# Side-chain swaps in a minibinder against a MerR family regulator

The surface covered by this minibinder lay mostly near the N-terminus of a MerR family transcriptional regulator from Actinomycetes. It combined a loop offering backbone groups and hydrophobic side chains, the helix following that loop, and a few residues from farther along the chain.

Target sequence, possibly one domain of the protein: MASNARGVFAISVAAEMASMEIQNLRVYERRGLIQPDRTAGGTRLYSPDDVDRLRRIGDLLEEGLNLVGIRHVLALEEEVAHLRRKLGR

Starting binder: SNNGAANLTEEQLKEIIKILIELTKQQIKEVPDKPDAQESLKIILKEAKNAKPDPEHLKQIAEQLAMIAKVFIKDPSKYIEILEKIIKLLQ

All structures and binding outcomes here were computed, and none was measured. Each candidate was built from, and compared with, the best design up to that point, called the reference.

## Candidate 1: Ile43Ser and Asp54Glu

With Ile43Ser and Asp54Glu, the binder's predicted hold on the target loosened sharply. Ile43, in binder helix 2, had rested against target Val8 and Leu45, while loop residue Asp54 had no consistent partner. No reliable pose emerged. Losing the hydrophobic side chain seemed the likelier cause, though the paired swaps left that open.

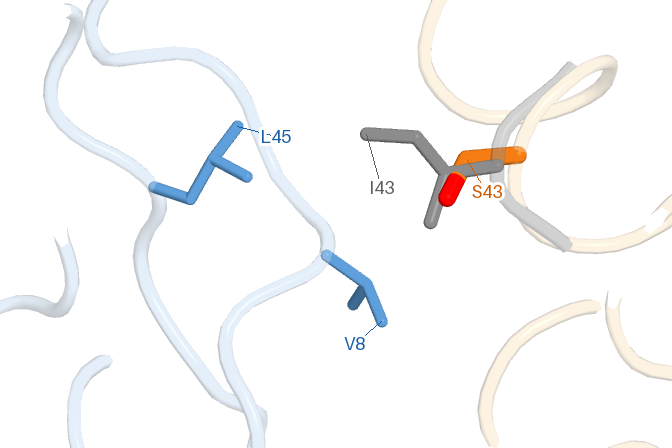
Ile43Ser near target Val8 and Leu45, with the old side chain gray, the new one orange and target residues blue. Dashes in these pictures mark polar contacts in a single prediction; the text follows the consensus of the predictions, so the two can differ.

## Candidate 2: Ile43Gly

The binder carrying Ile43Gly fell far short of the reference in predicted binding. Glycine left no side chain to cover target Val8 and Leu45, and the complex became uncertain. Lost packing probably mattered, perhaps along with glycine's tendency to destabilize helices.

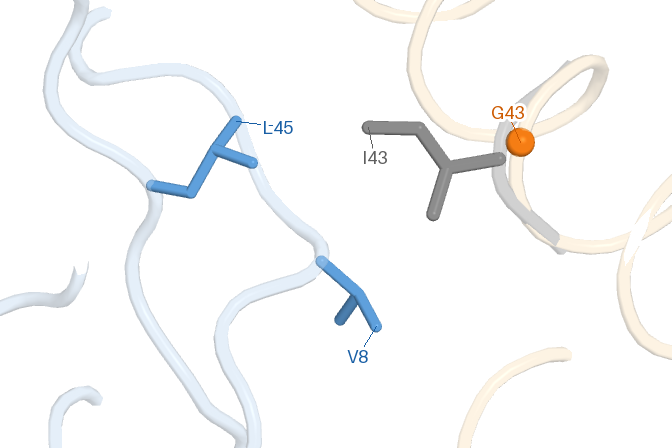
Ile43Gly beside target Val8 and Leu45.

## Candidate 3: Ser40Trp and Gln60Ile

Ser40Trp and Gln60Ile gave what was expected to be a much poorer binder. Ser40, in helix 2, had hydrogen-bonded to the target backbone at Val8 and Ala10, and Gln60, in helix 3, to the backbone of target Ser3. The candidate had no dependable pose. Tryptophan was probably too large for serine's place, and isoleucine's side chain could form no hydrogen bond.

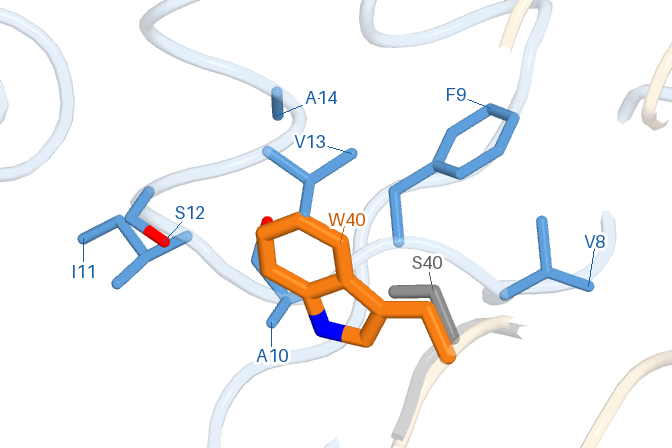
Ser40Trp laid onto the earlier design's pose, with target residues Val8 through Ala14.

## Candidate 4: Asp36Gln and Val71Arg

The consequence of Asp36Gln and Val71Arg for modelled complex formation was a large loss. Binder Asp36 had hydrogen-bonded to target Ser12, and binder Val71 had lain against target Glu16 and Met17. Longer side chains may have fitted badly at either site, but without a trustworthy pose or separate swaps, neither could be blamed.

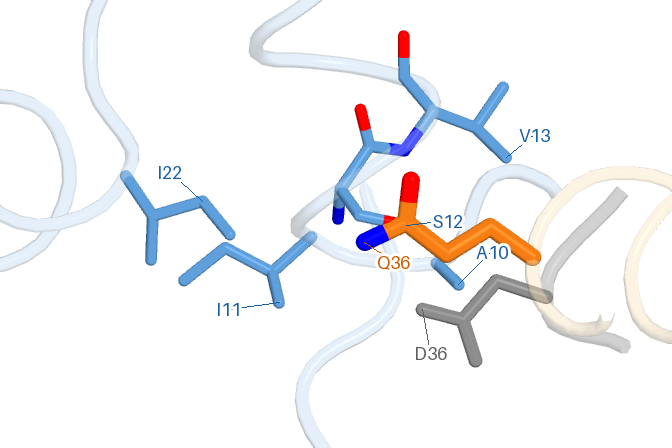
Asp36Gln overlaid on the earlier design's pose, near target Ala10, Ser12 and Val13.

## Candidate 5: Gln60Tyr and Met67Trp

With Gln60Tyr and Met67Trp, the computed grip weakened greatly. Met67, in binder helix 3, had nestled among target Phe9, Met17, Pro48 and Val51. A rigid indole may not have suited a site that flexible methionine could adapt to. However, Gln60 changed too, and no convincing arrangement was found.

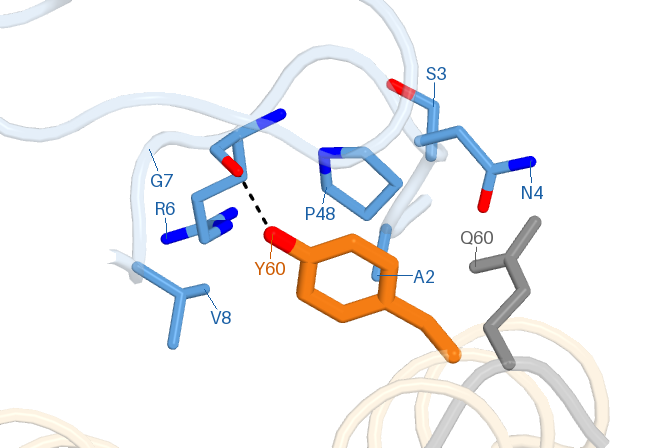
Gln60Tyr with target residues including Ala2, Ser3, Asn4 and Pro48.

## Candidate 6: Ser40Gln

Carrying Ser40Gln, the binder was predicted to underperform the reference by a wide margin. It could not be placed reliably on the target. Since glutamine could also form hydrogen bonds, this suggested that serine's small size mattered so close to the target backbone.

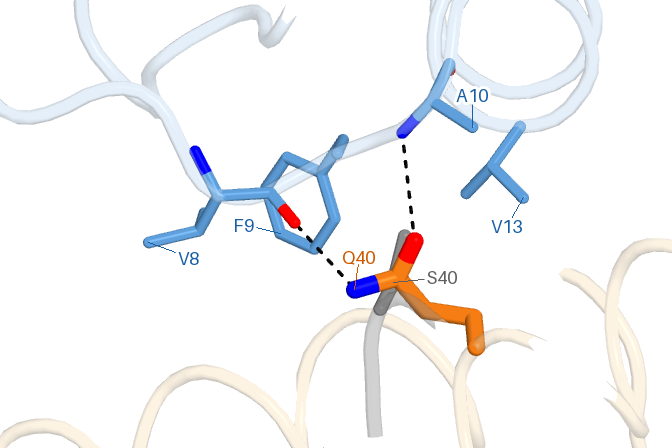
Ser40Gln beside target Val8, Phe9, Ala10 and Val13.

## Candidate 7: Ala66Leu

Ala66Leu made a likely better binder than the reference, according to the prediction. Neither residue at this helix 3 position consistently touched the target, although binder Phe72 gained contact with target Met17. Leucine may have adjusted the binder's internal packing, but the contacts offered no direct explanation. This candidate became the reference.

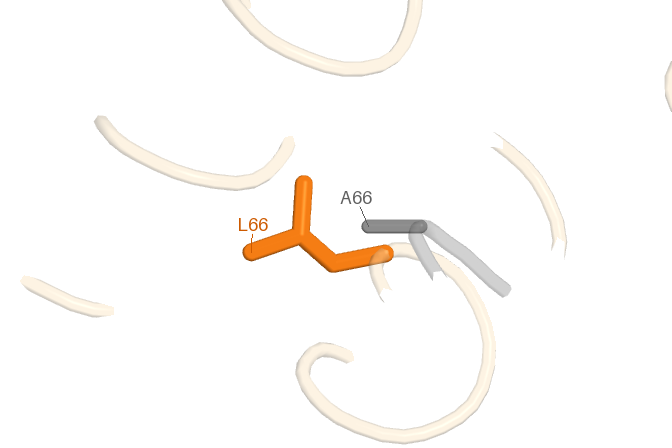
Ala66Leu, with no target residue near enough to be drawn.

## Candidate 8: Ser40Thr

Ser40Thr brought a large loss in predicted complex formation. Threonine preserved the hydroxyl group, yet no credible pose resulted. Its extra methyl may have kept that hydroxyl from reaching the backbone of target Val8 and Ala10.

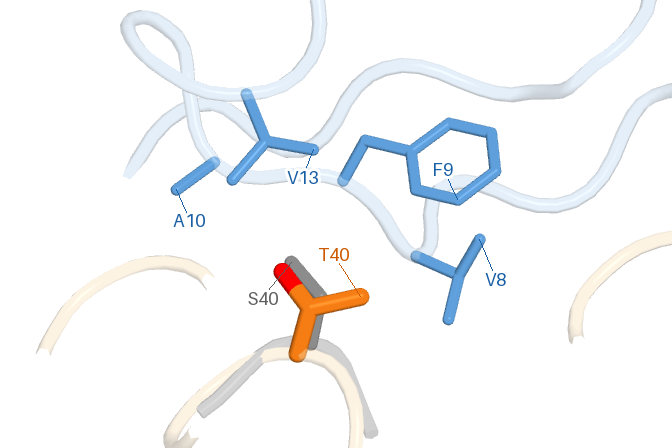
Ser40Thr near target Val8, Phe9, Ala10 and Val13.

## Candidate 9: Gln60Tyr

With Gln60Tyr, the modelled hold was essentially unchanged. Glutamine's hydrogen bond to the backbone of target Ser3 gave way to one from tyrosine to the backbone of target Asn4. The tyrosine also leaned on target Asn4 and Pro48, and binder Ile44 reached target Val8. The trade appeared even, and the reference kept Gln60.

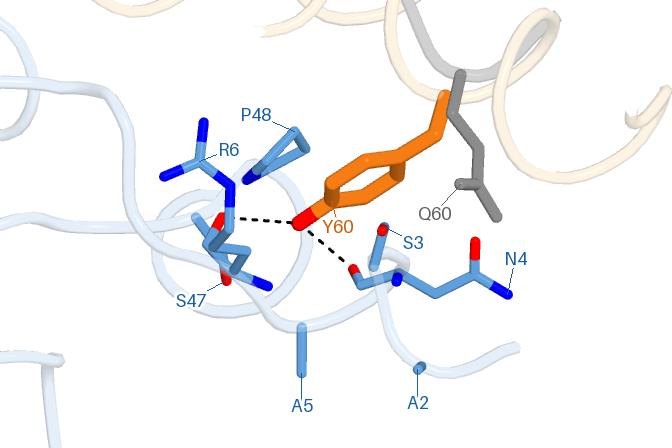
Gln60Tyr among target residues including Ser3, Asn4 and Pro48.

## Candidate 10: Ala37Lys

The binder carrying Ala37Lys outperformed the reference in computed binding. Alanine, in helix 2, had only grazed target Val13, whereas lysine lay against it and formed a salt bridge with target Glu16. Its hydrocarbon stem and charged tip plausibly suited these neighboring nonpolar and acidic residues. Elsewhere, binder Ile44 gained contact with target Val8, and binder Val71 lost contact with target Glu16. Lys37 joined Leu66 in the reference.

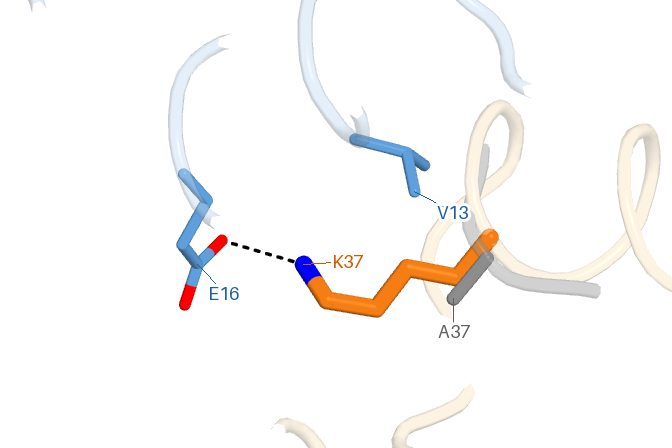
Ala37Lys beside target Val13 and Glu16.

## Candidate 11: Phe72Trp

Phe72Trp yielded a far poorer binder in the prediction. Phe72, in binder helix 3, had covered Val13, Glu16 and Met17 on the target helix. With tryptophan, the binding arrangement was uncertain, suggesting that the larger ring system did not fit there.

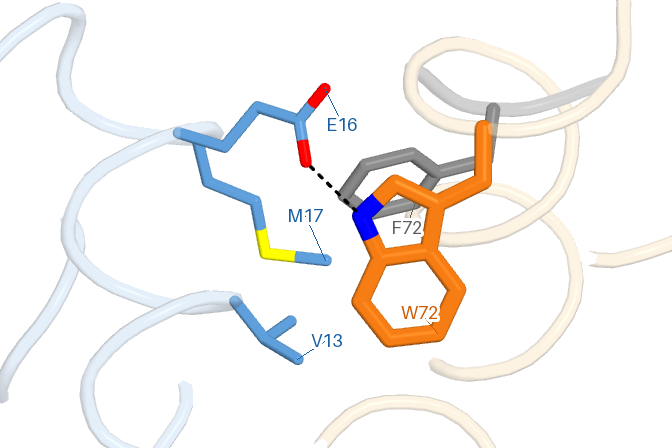
Phe72Trp with target Val13, Glu16 and Met17.

## Candidate 12: Gln12Glu and Gln60Tyr

For computed complex formation, Gln12Glu with Gln60Tyr meant a loss. Position 12, in binder helix 1, had no persistent target contact before or after. Tyr60 hydrogen-bonded to the backbone of target Arg6, replacing glutamine's bonds to target Ser3 and Asn4. Binder Glu63 also lost its bond to Asn4, so a disturbed fit along the target loop may have contributed.

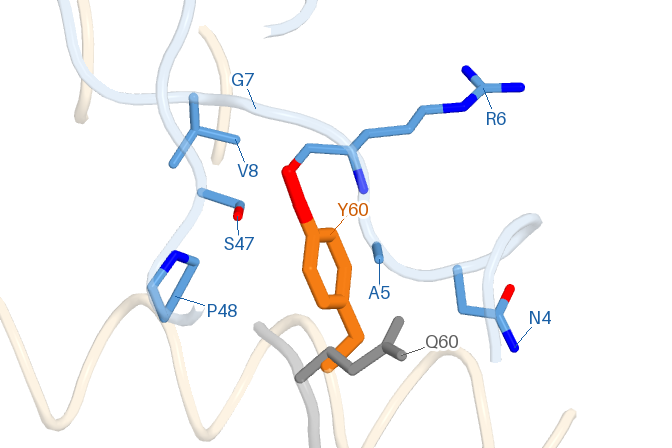
Gln60Tyr near target residues including Asn4, Ala5 and Arg6.

## Candidate 13: Ser40Thr and Gln60Tyr

With Ser40Thr and Gln60Tyr, the predicted hold slackened drastically. Thr40 touched target Val8 and Phe9 but lacked serine's backbone hydrogen bonds, while Tyr60 bonded to the backbone of target Arg6. Binder Asp36 and Lys37 both lost packing, hinting that helix 2 sat less snugly.

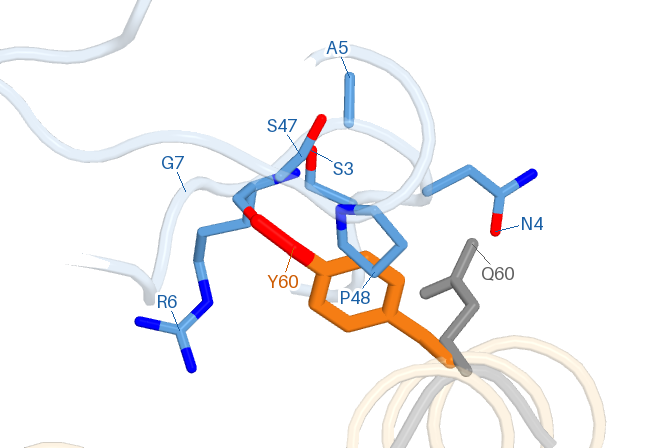
Gln60Tyr with target Ser3 through Gly7, Ser47 and Pro48.

## Candidate 14: Gln60Tyr

Carrying Gln60Tyr alone, the binder trailed the reference badly in modelled binding. Tyrosine again bonded to the backbone of target Arg6. Binder Ser40 lost its bond to target Ala10, and binder Asp36 and Lys37 lost packing against target Ser12 and Val13, respectively.

The same swap had been neutral before Lys37 arrived, so its cost apparently depended on the surrounding interface. The setback had also been milder alongside Gln12Glu, for no clear structural reason.

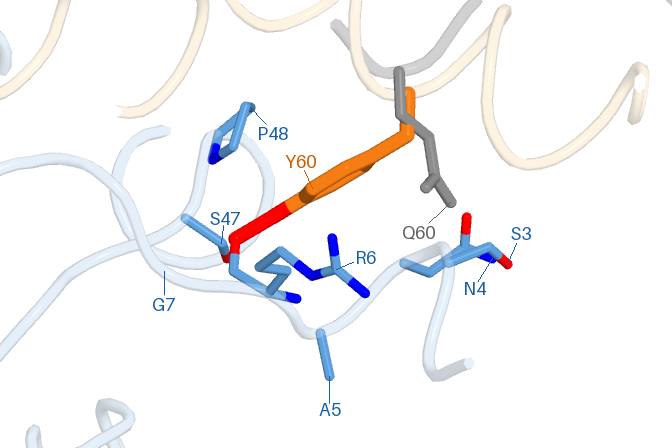
Gln60Tyr beside target residues including Asn4, Arg6 and Pro48.

## Candidate 15: Ser40Thr

Ser40Thr on this reference was expected to make a poorer binder. Threonine kept contact with target Phe9 but lost the hydrogen bonds to the target backbone, and binder Ile43 came away from target Val8. The penalty was smaller than in candidate 8, but again consistent with a branched side chain obstructing a close approach.

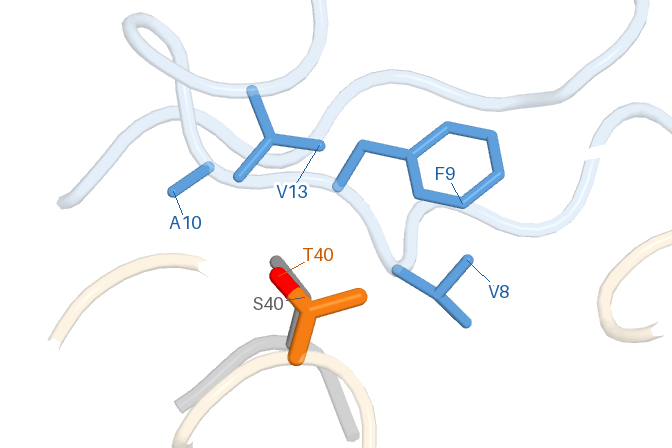
Ser40Thr with target Val8, Phe9, Ala10 and Val13.

## Candidate 16: Phe72Val

The effect of Phe72Val on predicted complex formation was a loss. Valine made no lasting contact where the ring had covered target Val13, Glu16 and Met17. Binder Ile68 picked up Val13 and Met17, apparently without making up the difference. Together with the tryptophan result, this suggested that phenylalanine was about the size the site accommodated best.

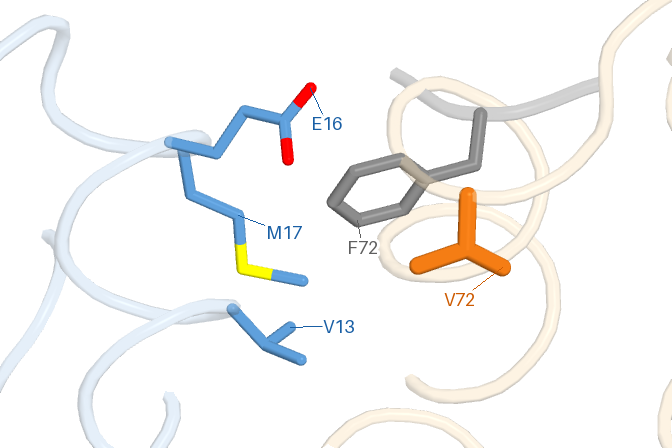
Phe72Val near target Val13, Glu16 and Met17.

## Candidate 17: Lys37Ala and Lys59Phe

With Lys37Ala and Lys59Phe, the binder's computed hold tightened. Restoring alanine removed the salt bridge to target Glu16, while binder Val71 regained contact with that residue. Phe59, in helix 3, only brushed target Ala2, as lysine had, so the contacts did not readily explain the gain. Both swaps were kept.

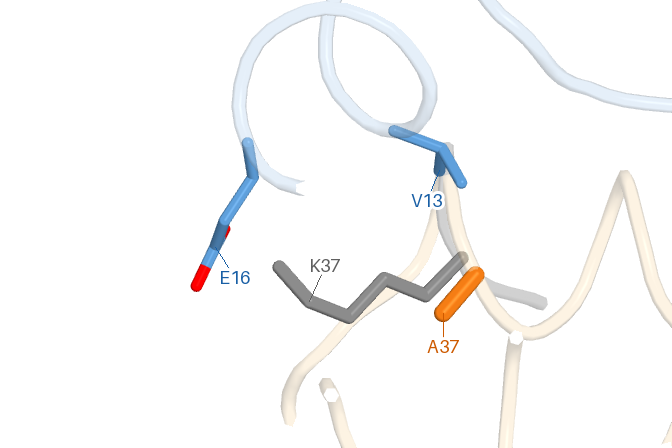
Lys37Ala beside target Val13 and Glu16.

## The resulting design

Candidate 17 was the best design overall: SNNGAANLTEEQLKEIIKILIELTKQQIKEVPDKPDAQESLKIILKEAKNAKPDPEHLFQIAEQLLMIAKVFIKDPSKYIEILEKIIKLLQ

It was predicted to bind far better than the starting design, with a confidently modelled interface. Because position 37 had reverted, only Lys59Phe and Ala66Leu distinguished it from the start. Lys59Phe alone separated it from candidate 7, which it had surpassed by way of candidate 10. That pointed to a benefit from Phe59, but left open whether removing Lys37 had helped.

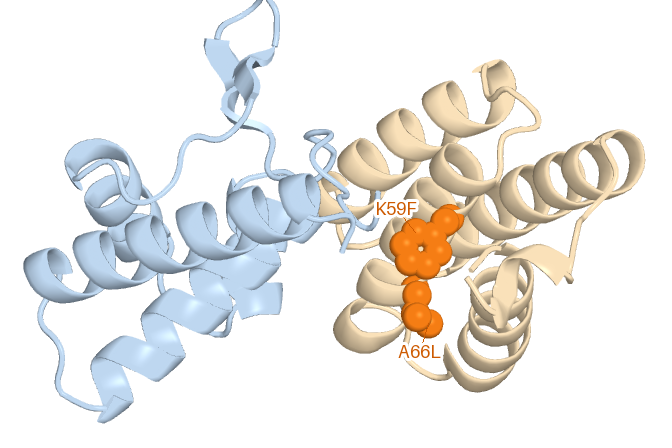
The whole final complex, with the target pale blue, the binder pale orange and side chains that differ from the start as orange spheres.

## What this target wanted from a binder

On binder helix 2, the predictions favored serine at position 40, small enough to hydrogen-bond to the backbone of target Val8 and Ala10. Every candidate with a larger residue there fared worse, even with threonine. They also favored hydrophobic Ile43 over target Val8 and Leu45, with Ile44 alongside. Binder Asp36 supplied a hydrogen bond to target Ser12, though it was never changed alone.

On helix 3, the favored design laid Met67, Ile68, Val71 and Phe72 across the largely hydrophobic patch around target Phe9, Val13 and Met17. Phenylalanine at position 72 beat both tryptophan and valine. Polar Gln60, Glu63 and Gln64 hydrogen-bonded to the target loop at Ser3 and Asn4, and tyrosine at binder position 60 was neutral at best.

The predictions argued against enlarging Ser40, stripping Ile43 or resizing Phe72, and less conclusively against bulkier residues at positions 67 and 71. Lysine at position 37, opposite target Glu16, was helpful but dispensable. The lasting predicted gains came from leaving the central contacts intact and placing larger hydrophobic side chains at binder positions 59 and 66, which had little or no contact with the target.